Target: pantoate--beta-alanine ligase from Bacillaceae, possibly a single domain of it.

Target sequence: MIENLNFPTVLRPIPTVREPEDLAKSSRNVNLSEQERQEAPLIYRALTEAKAMMEQGKRDQQAILAHVQSVIHQSQHAEIDYIELLSYPQLEALPTLKGQVILACAVKFERVRLIDNVLVDL

Starting design, a nanobody numbered straight along its chain: QVQLVESGGGLVQAGGSLRLSCAASGITGIILFMAWYRQDPGKQRALVARINAAGRTHYDDSVKGRFTISRDNAKNTVHLQMNSLKPEDTAVYYCNAVEIGSRDDYWGQGTQVTVSS

Predicted structure:
């Protein structure tokens, strides 16, 4: 039996294209100013650095989320819409980090909102 | 392909109530959250309310205590109960959903809410 008939059995964000300066990306990238386009890769970097922290044993959720915030705030134009750290696939609040988790964020720029997420196996 | 269909908009007098509904179909992944945004002419869409998969909610300050967002995960449906409506609540309201495992989010076509004085 498939675990959940309303959802695919595989929900791992596979690193497909990570080309920070690639102008052929999605239509949402064309709405960024030149400076915002230079800053958009910070979102992916923040998430992957936080993933690496957790993979190396960091379990302090406040510190992990603060790191994500600090990396994104290097952008002059980014406003954080949300950062969420939840169990996967249950999508519940975690009292302690264990098992599989998802870290997701959305960041608002002047004319566009960008979203990204990473899965982490602990 | 995920599609979002809003319903429940309309004309109501100030102090009245409306209930907006948004049904999601074509889902192939897990929906991280669903939200309601509003759009005023010439402006970007602004968040009204958001509910994540764990049931945690967030409201714009202007609607706190008057609006309630709820989610039926089994039906992939989100609702916005709008009470004590004011003329400044007049806008087109859009449903938004974010799917895990991709960088896409989805928007409905919008539903007009008009609050007469």
């Amino acid at each position: 039996m498939i675990e959940n008939l309303n959802f695919p059995t595989v929900l791992r964000p596979i690193p497909t294209v990570r080309e920070p300066e690639d102008l052929a990306k999605s239509s949402r990238n064309v709405n960024l100013s030149e400076q915002e386009r230079q800053e958009a890769p910070l979102i992916y970097r923040a998430l992957t650095e936080a993933k690496a922290m957790m993979e190396q044993g960091k379990r302090d959720q406040q510190a992990i989320l603060a790191h994500v915030q600090s990396v994104i705030h290097q952008s002059q134009h980014a406003e954080i819409d949300y950062i969420e750290l939840l169990s996967y696939p249950q999508l519940e609040a975690l009292p302690t980090l264990k098992g599989q988790v998802i870290l997701a964020c959305a960041v608002k720029f002047e004319r566009v909102r960008l979203i990204d997420n990473v899965l982490v196996d602990l | 392909q995920v599609q979002l269909v809003e319903s429940g908009g309309g004309l109501v007098q100030a102090g009245g109530s409306l209930r907006l509904s948004c049904a999601a179909s074509g889902i192939t992944g897990i929906i991280l959250f669903m939200a309601w945004y509003r759009q005023d002419p010439g402006k970007q869409r602004a968040l009204v309310a958001r509910i994540n998969a764990a049931g945690r909610t967030h409201y714009d300050d202007s609607v706190k205590g008057r609006f309630t967002i709820s989610r039926d995960n089994a039906k992939n449906t989100v609702h916005l109960q709008m009470n004590s409506l004011k003329p400044e609540d007049t806008a087109v309201y859009y449903c938004n959903a974010v799917e895990i495992g991709s960088r896409d989010d989805y928007w409905g076509q919008g539903t007009q809410v008009t609050v007469s004085s």

Every structure and every change in binding described here is computed: a structure prediction model scores the interface of each variant, and nothing has been measured.

## T28Y with V98F

Problem: The starting nanobody is our first reference. Take T28 in CDR1 and V98 in CDR3, and give both an aromatic ring: T28Y and V98F. For binding to the target, is this variant an upgrade or a downgrade?

Solution: A downgrade, by prediction. In the reference, the binder's V98 packs against the target's I115, while T28 only grazes F7. The model cannot place the variant with confidence, so there are no new contacts to read. Perhaps a ring is too large for the spot where V98 sits, but two changes came together and neither can be blamed alone. The starting design remains the reference.

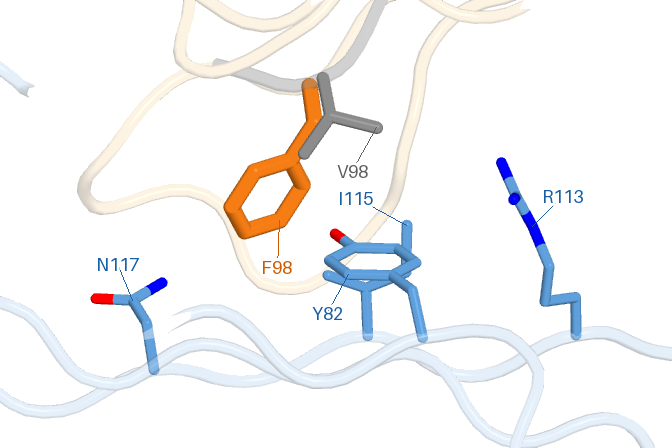
Close-up of V98F, with the old side chain in gray, the new one in orange and the target's Y82, R113, I115 and N117 in blue. Here and below, any dashes link polar atoms that lie close in one sampled model; the text follows the consensus of the predictions, so the two can differ.

## N96P with D104L

Problem: Now stay in CDR3 and replace two polar residues, N96 with proline and D104 with leucine. Does the N96P, D104L variant represent an improvement in binding to the target?

Solution: No, a predicted regression. The binder's N96 hydrogen-bonds to the target's R113, and D104 forms a salt bridge with R28. Neither new side chain can do the same job, since proline's offers no hydrogen bond and leucine's carries no charge. That is a plausible reason, though the variant has no trustworthy pose and the two losses cannot be separated. The reference is unchanged.

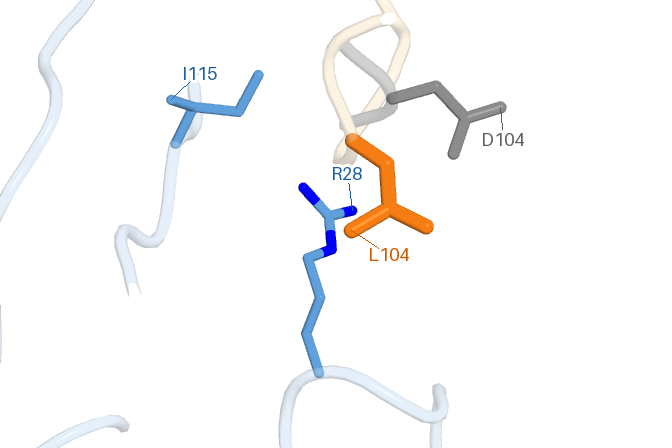
Close-up of D104L, the variant laid onto the earlier design's pose, with the target's R28 and I115.

## R50K with G101Y

Problem: R50 in CDR2 becomes lysine, which keeps the positive charge. G101 in CDR3 becomes tyrosine, which adds a large ring where there was no side chain. How does the R50K, G101Y variant bind the target compared with the reference?

Solution: It is predicted to bind more weakly. In the reference, R50 pairs with the target's D81 and packs on Y82, while G101 lightly touches N117. Once again the model settles on no dependable pose. Lysine could still pair with D81, so lost charge is not an obvious culprit, and the contacts do not explain the result. Neither change is kept.

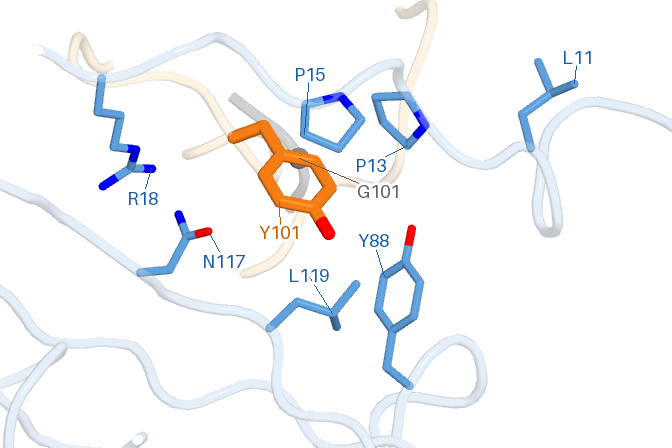
Close-up of G101Y, with the target's L11, P13, P15, R18, Y88, N117 and L119.

## R103T

Problem: Here is a single change in CDR3, where R103, long and positive, becomes a small, neutral threonine. For binding to the target, is the R103T variant an upgrade or a downgrade?

Solution: Neither; the model calls it a sideways move. R103 has a salt bridge with the target's D116, but it also sits close to R18, which carries the same charge. T103 gives up the bridge, packs on T16 and A24, and hydrogen-bonds to the backbone of K25, while its own backbone bonds to R28. The new contacts, and relief from R18, may offset the lost pairing. The reference stays as it was.

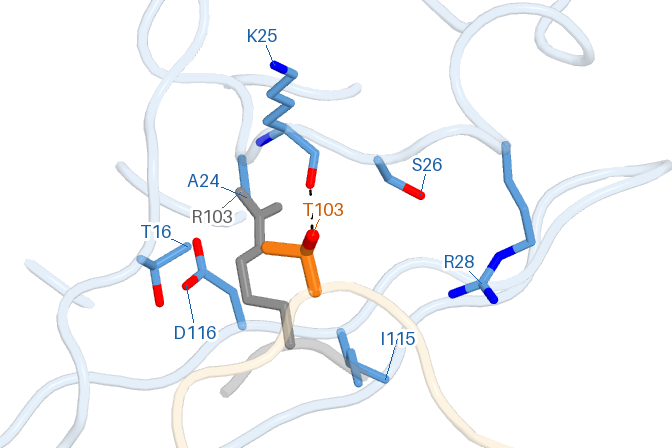
Close-up of R103T, with the target's T16, A24, K25, S26, R28, I115 and D116.

## R56G with S102D

Problem: In CDR2, R56 loses its whole side chain to glycine. In CDR3, S102 gains a negative charge as aspartate. Does the R56G, S102D variant represent an improvement in binding to the target?

Solution: No; predicted binding is neither better nor worse. R56 makes a salt bridge with the target's E84, and G56 makes no lasting contact. S102 touches nothing steadily, and D102 only brushes I115 and N117. The hydrogen bond from N96 to R113 disappears too. It seems the prediction leans little on the R56 bridge, though S102D could be masking a cost. Both changes are set aside.

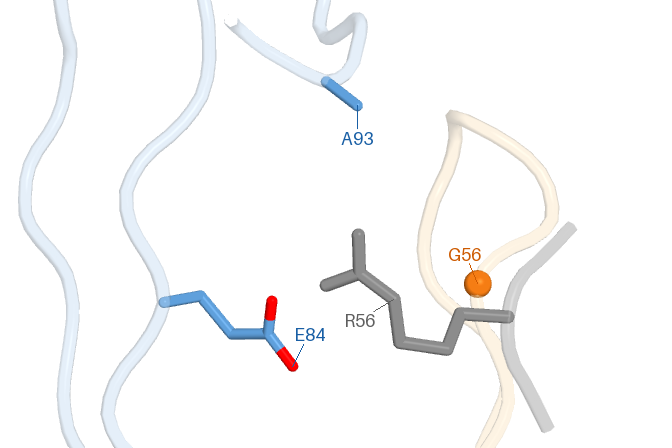
Close-up of R56G, with the target's E84 and A93.

## I30R with F33L

Problem: Two CDR1 residues change. I30, greasy and uncharged, becomes arginine, and F33 trades its ring for the smaller leucine. How does the I30R, F33L variant bind the target compared with the reference?

Solution: It is predicted to bind more tightly. I30 packs on the target's L91. R30 still does, and its side chain also hydrogen-bonds to the backbone of P89 and Q90. L33 keeps F33's packing on Y82 and adds E84. The gain comes even though R56 loses its salt bridge with E84 and N96 its hydrogen bond to R113. A long, polar-tipped side chain at 30 may be what helps, but the pair was never split. Both changes are carried forward in the new reference.

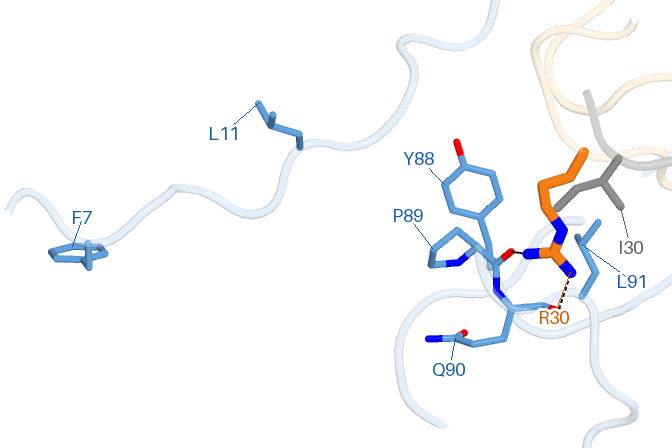
Close-up of I30R, with the target's F7, L11, Y88, P89, Q90 and L91.

## R50K with N52I

Problem: On the new reference, R50K returns, this time beside N52I, which puts a greasy side chain in place of a polar one in CDR2. For binding to the target, is this variant an upgrade or a downgrade?

Solution: Neither, according to the model. R50 bonds to the backbone of the target's D81, pairs with E84 and packs on Y82. K50 keeps the backbone bond and pairs with D81 instead. N52's hydrogen bond to E84 is lost, and I52 merely packs there. Y37 also loses its bond to D81, but L32 regains Y82, R56 regains E84 and N96 regains R113. Losses and gains appear to balance. The reference is kept.

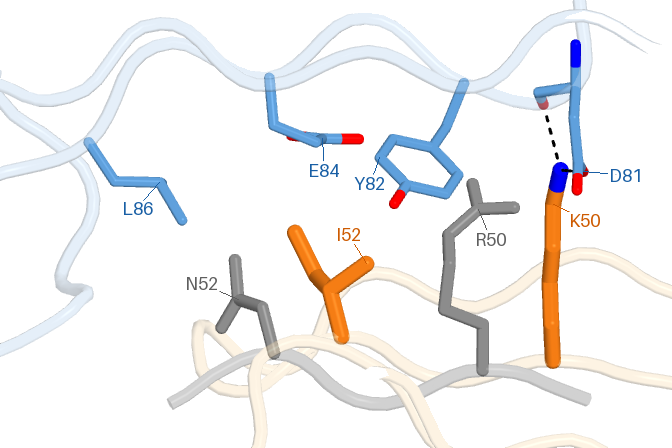
Close-up of R50K and N52I, with the target's D81, Y82, E84 and L86.

## D104P with Y106K

Problem: Toward the end of CDR3, D104 becomes a rigid proline and Y106 a charged lysine. Does the D104P, Y106K variant represent an improvement in binding to the target?

Solution: No; it is predicted to be level with the reference. In this reference D104 only skims the target's I115, and Y106 reaches nothing. Neither replacement makes a steady contact, though R56 recovers its salt bridge with E84. Side chains that do little at the interface can probably be exchanged at little cost. Neither change is adopted.

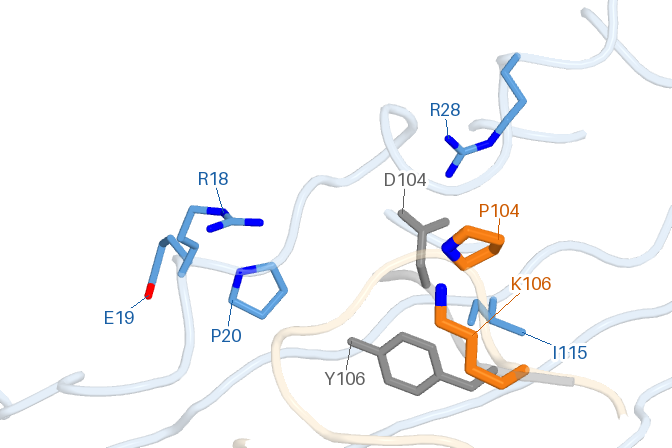
Close-up of D104P and Y106K, with the target's R18, E19, P20, R28 and I115.

## I100V

Problem: I100 in CDR3 becomes valine, a greasy residue one carbon smaller. How does the I100V variant bind the target compared with the reference?

Solution: It is predicted to bind more tightly. I100 packs on the target's Y88, L91 and I102. V100 keeps the first two and gives up I102. Next door, the backbone of G101 gains a hydrogen bond to N117. The slimmer side chain may let the loop settle closer to N117, which would repay the lost packing. I100V is carried forward, and the variant becomes the reference.

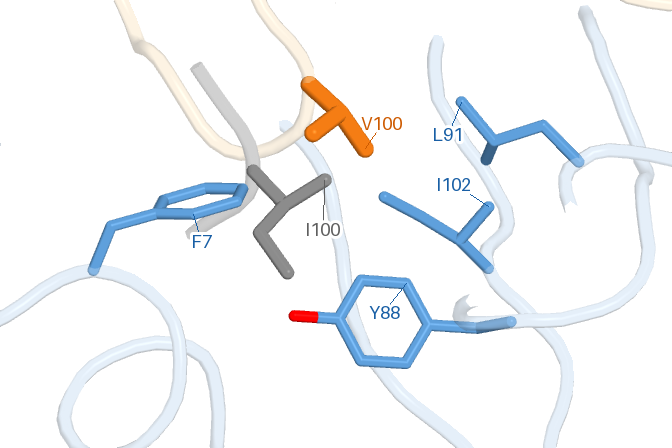
Close-up of I100V, with the target's F7, Y88, L91 and I102.

## R103T on the new reference

Problem: The same change can behave differently in a different background. So, for binding to the target, is R103T an upgrade or a downgrade now?

Solution: Neither; again a sideways move in the prediction. R103 packs on the target's D116 and forms a salt bridge with it. T103 loses the bridge but packs on I115 and D116. Twice now the arginine's charge has gone without a predicted penalty, so this bridge probably contributes little. The reference keeps its R103.

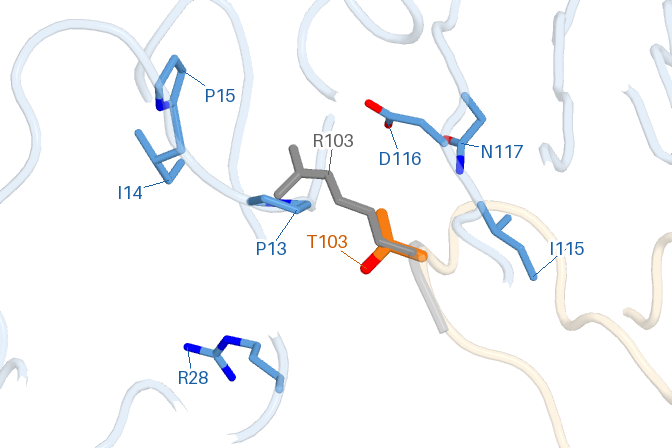
Close-up of R103T, with the target's P13, I14, P15, R28, I115, D116 and N117.

## A53W with R103T

Problem: R103T appears once more, now joined by A53W, which puts the largest aromatic side chain in place of a tiny one in CDR2. Does the A53W, R103T variant represent an improvement in binding to the target?

Solution: Yes, a predicted improvement. A53 already packs on the target's L91, and W53 does so with far more greasy surface, while L32 joins it there. T103 only skims I115, D116 and N117. There are costs: R30 loses its bond to the backbone of P89, R50 its salt bridge with E84, and A54 its packing on A93. Since R103T alone left this same reference level, the gain points to A53W, by itself or in combination. Both changes enter the reference.

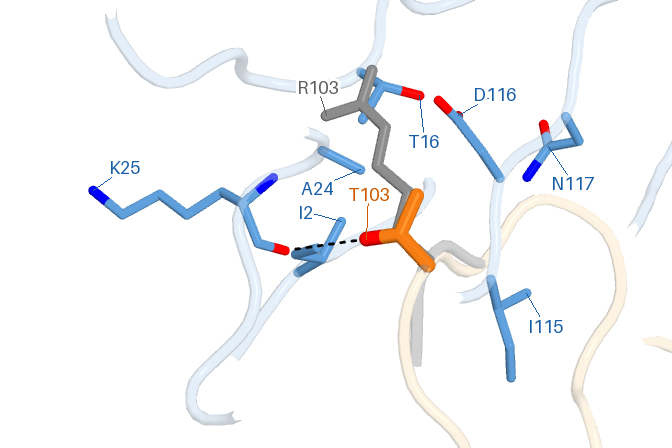
Close-up of R103T, with the target's I2, T16, A24, K25, I115, D116 and N117.

## W53A with S102E

Problem: What if W53 goes back to alanine while S102 in CDR3 becomes a negatively charged glutamate? How does the W53A, S102E variant bind the target compared with the reference?

Solution: It is predicted to bind more weakly. A53 still packs on the target's L91, but with a much smaller side chain, and L32 lets go of L91. E102 keeps the backbone hydrogen bond that S102 makes to N117, while G101 loses its own. R30 regains the backbone of P89 and N52 packs on E84, evidently not enough to compensate. The lost tryptophan surface is a likely factor, but S102E may share the blame. The reference holds.

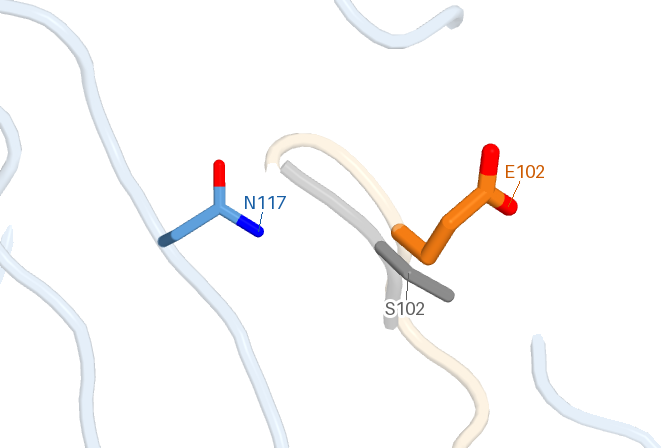
Close-up of S102E, with the target's N117.

## S102I

Problem: S102 changes alone this time, from small and polar to bulky and greasy. For binding to the target, is the S102I variant an upgrade or a downgrade?

Solution: A downgrade, and a large one by prediction. The backbones of S102 and G101 each hydrogen-bond to the target's N117. With I102 both bonds vanish, leaving only a faint touch on N117, and R30's new packing on Q90 does not make up for them. A bulky, greasy side chain probably suits this polar neighbor poorly. S102 stays in the reference.

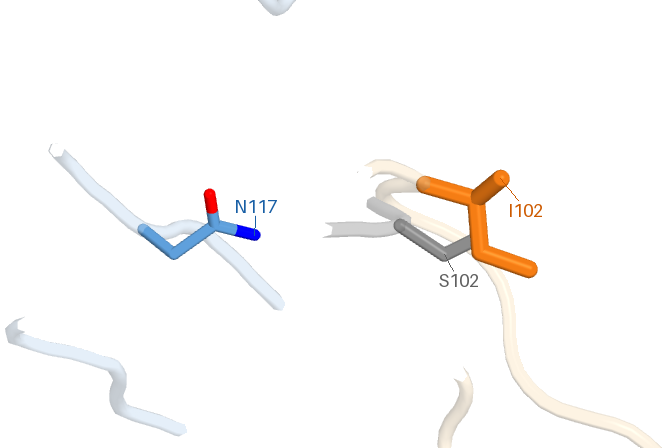
Close-up of S102I, with the target's N117.

## G101V with S102G

Problem: Now G101 gains a side chain as valine, and S102 loses its own as glycine. Does the G101V, S102G variant represent an improvement in binding to the target?

Solution: No, a predicted regression. V101 makes no steady contact, so G101's backbone bond to the target's N117 is gone. G102 keeps the matching bond from its own backbone, and R30 adds packing on Q90. Losing one of the two N117 bonds may contribute, but the paired changes leave the cause open. The reference is unchanged.

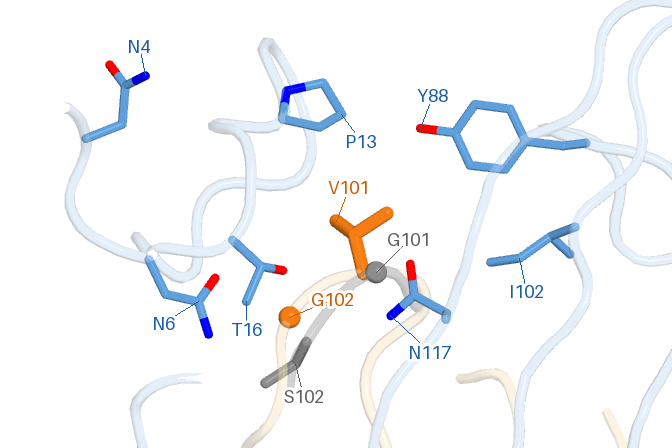
Close-up of S102G and G101V, with the target's N4, N6, P13, T16, Y88, I102 and N117.

## V98I with D105W

Problem: In CDR3, V98 grows slightly to isoleucine, and D105 swaps its negative charge for the large ring system of tryptophan. How does the V98I, D105W variant bind the target compared with the reference?

Solution: It is predicted to bind far more weakly. D105 has a salt bridge with the target's R113 and packs on I115. W105 packs on both but cannot pair with the arginine's charge. I98 keeps I115 and adds Y82, and N52 packs on E84, yet G101 loses its bond to N117. The missing charge pair is a reasonable suspect, with V98I not cleared. Neither change is taken up.

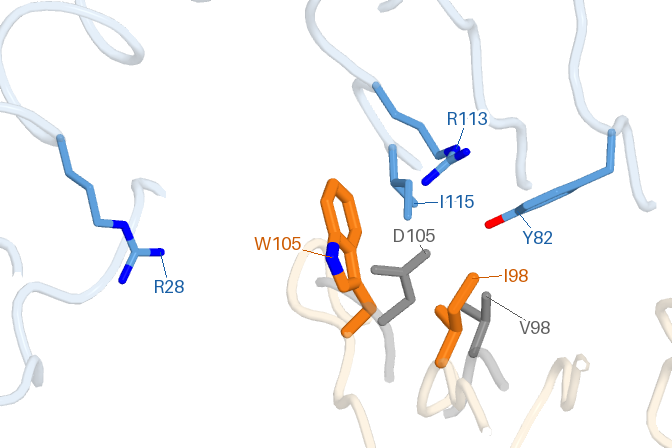
Close-up of D105W and V98I, with the target's R28, Y82, R113 and I115.

## V98M

Problem: Position 98 is now tested alone, with valine becoming the longer, more flexible methionine. For binding to the target, is the V98M variant an upgrade or a downgrade?

Solution: A downgrade, again a large one in the prediction. M98 still packs on the target's I115, just as V98 does. What disappears is the backbone bond from G101 to N117. Perhaps the longer side chain disturbs the loop around it; every replacement tried at 98 is larger than valine, and each came with a predicted loss. V98 remains.

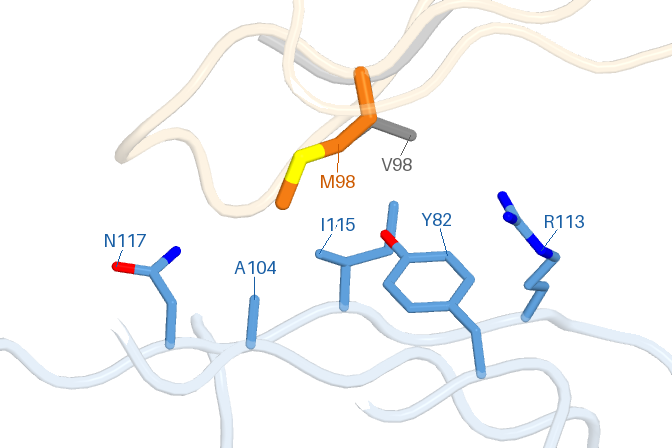
Close-up of V98M, with the target's Y82, A104, R113, I115 and N117.

## R30K

Problem: Back in CDR1, R30 becomes lysine, another long, positively charged residue. Does the R30K variant represent an improvement in binding to the target?

Solution: No; predicted binding is neither better nor worse. R30 bonds to the backbone of the target's Q90 and packs on L91. K30 does both and also bonds to the backbone of P89, while N52 adds packing on E84. Similar length and the same charge probably make the two interchangeable here. The reference keeps its arginine.

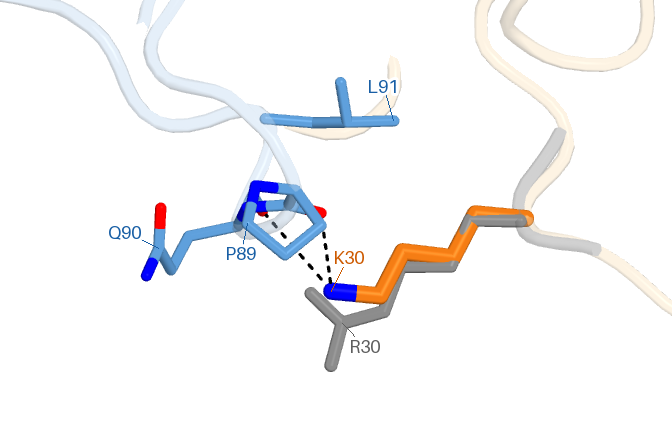
Close-up of R30K, with the target's P89, Q90 and L91.

## G101Y

Problem: G101Y was seen earlier beside R50K. Here it stands alone, on a different reference. How does the G101Y variant bind the target now?

Solution: Just as the reference does, by prediction. The glycine's backbone bond to the target's N117 is lost, but Y101 packs on I102, N117 and L119. T103's backbone now bonds to R28 and N52 packs on E84, while R30 stops packing on L91. The ring's broad surface may pay for the missing bond. G101 is retained.

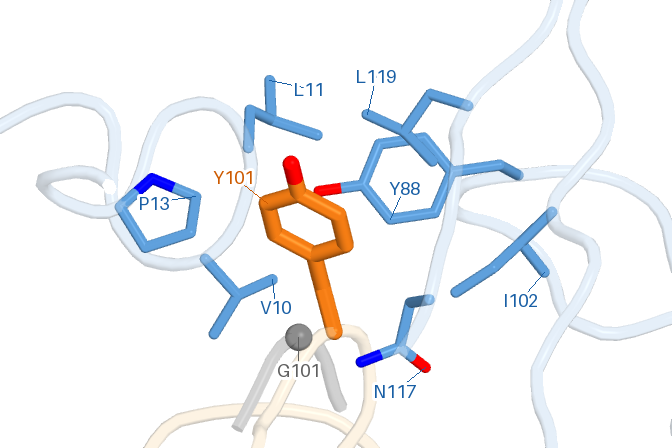
Close-up of G101Y, with the target's V10, L11, P13, Y88, I102, N117 and L119.

## D104V

Problem: D104, negatively charged, becomes the greasy valine. For binding to the target, is the D104V variant an upgrade or a downgrade?

Solution: Neither; a sideways move, the model predicts. Both D104 and V104 barely graze the target's I115. With so little contact on either side of the change, there is little to win or lose. The reference stands.

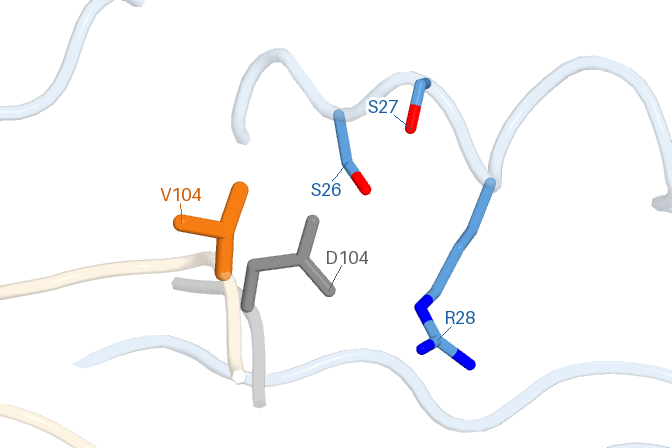
Close-up of D104V, with the target's S26, S27 and R28.

## The best design

The best design is therefore the last reference, the starting nanobody with I30R, F33L, A53W, I100V and R103T. Its binding is predicted to be far stronger than the start's.

Final sequence: QVQLVESGGGLVQAGGSLRLSCAASGITGRILLMAWYRQDPGKQRALVARINWAGRTHYDDSVKGRFTISRDNAKNTVHLQMNSLKPEDTAVYYCNAVEVGSTDDYWGQGTQVTVSS

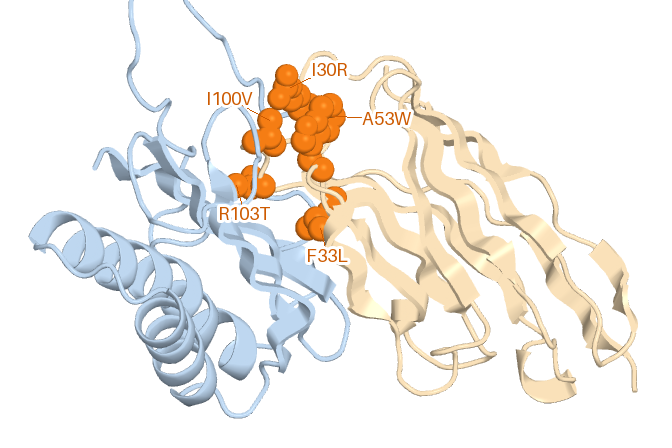
The whole final complex, with the target in pale blue, the binder in pale orange, and the side chains that differ from the start as orange spheres.

## What this target wants from a binder

The predictions favor a greasy center with polar contacts around it. Around the target's L91 and Y88, they favor a large aromatic at 53 and a compact valine at 100, with leucine at 32 also packing there. At 30 they favor a long, positive side chain that reaches the backbone beside L91; arginine and lysine do equally well. Leucine at 33 suits Y82 and E84, though it was only tested together with I30R.

Against I115, valine at 98 is the clearest preference, and anything larger is best avoided. Beside it, the target's R113 calls for a negative charge at 105 and a hydrogen-bonding side chain at 96, though both were tested only in pairs. Near N117, a small residue at 102 looks safest, and a bulky, greasy one should be avoided. Position 101 tolerates glycine or, in the final background, tyrosine.

In CDR2, a positive charge at 50 matches D81 and E84, and the exact side chain at 50 or 52 seems negotiable. Positions 103 and 104 look free to vary. The broader lesson is that a lost salt bridge at the rim can cost nothing in the prediction, while a slightly oversized side chain in the packed middle of CDR3 can cost a great deal.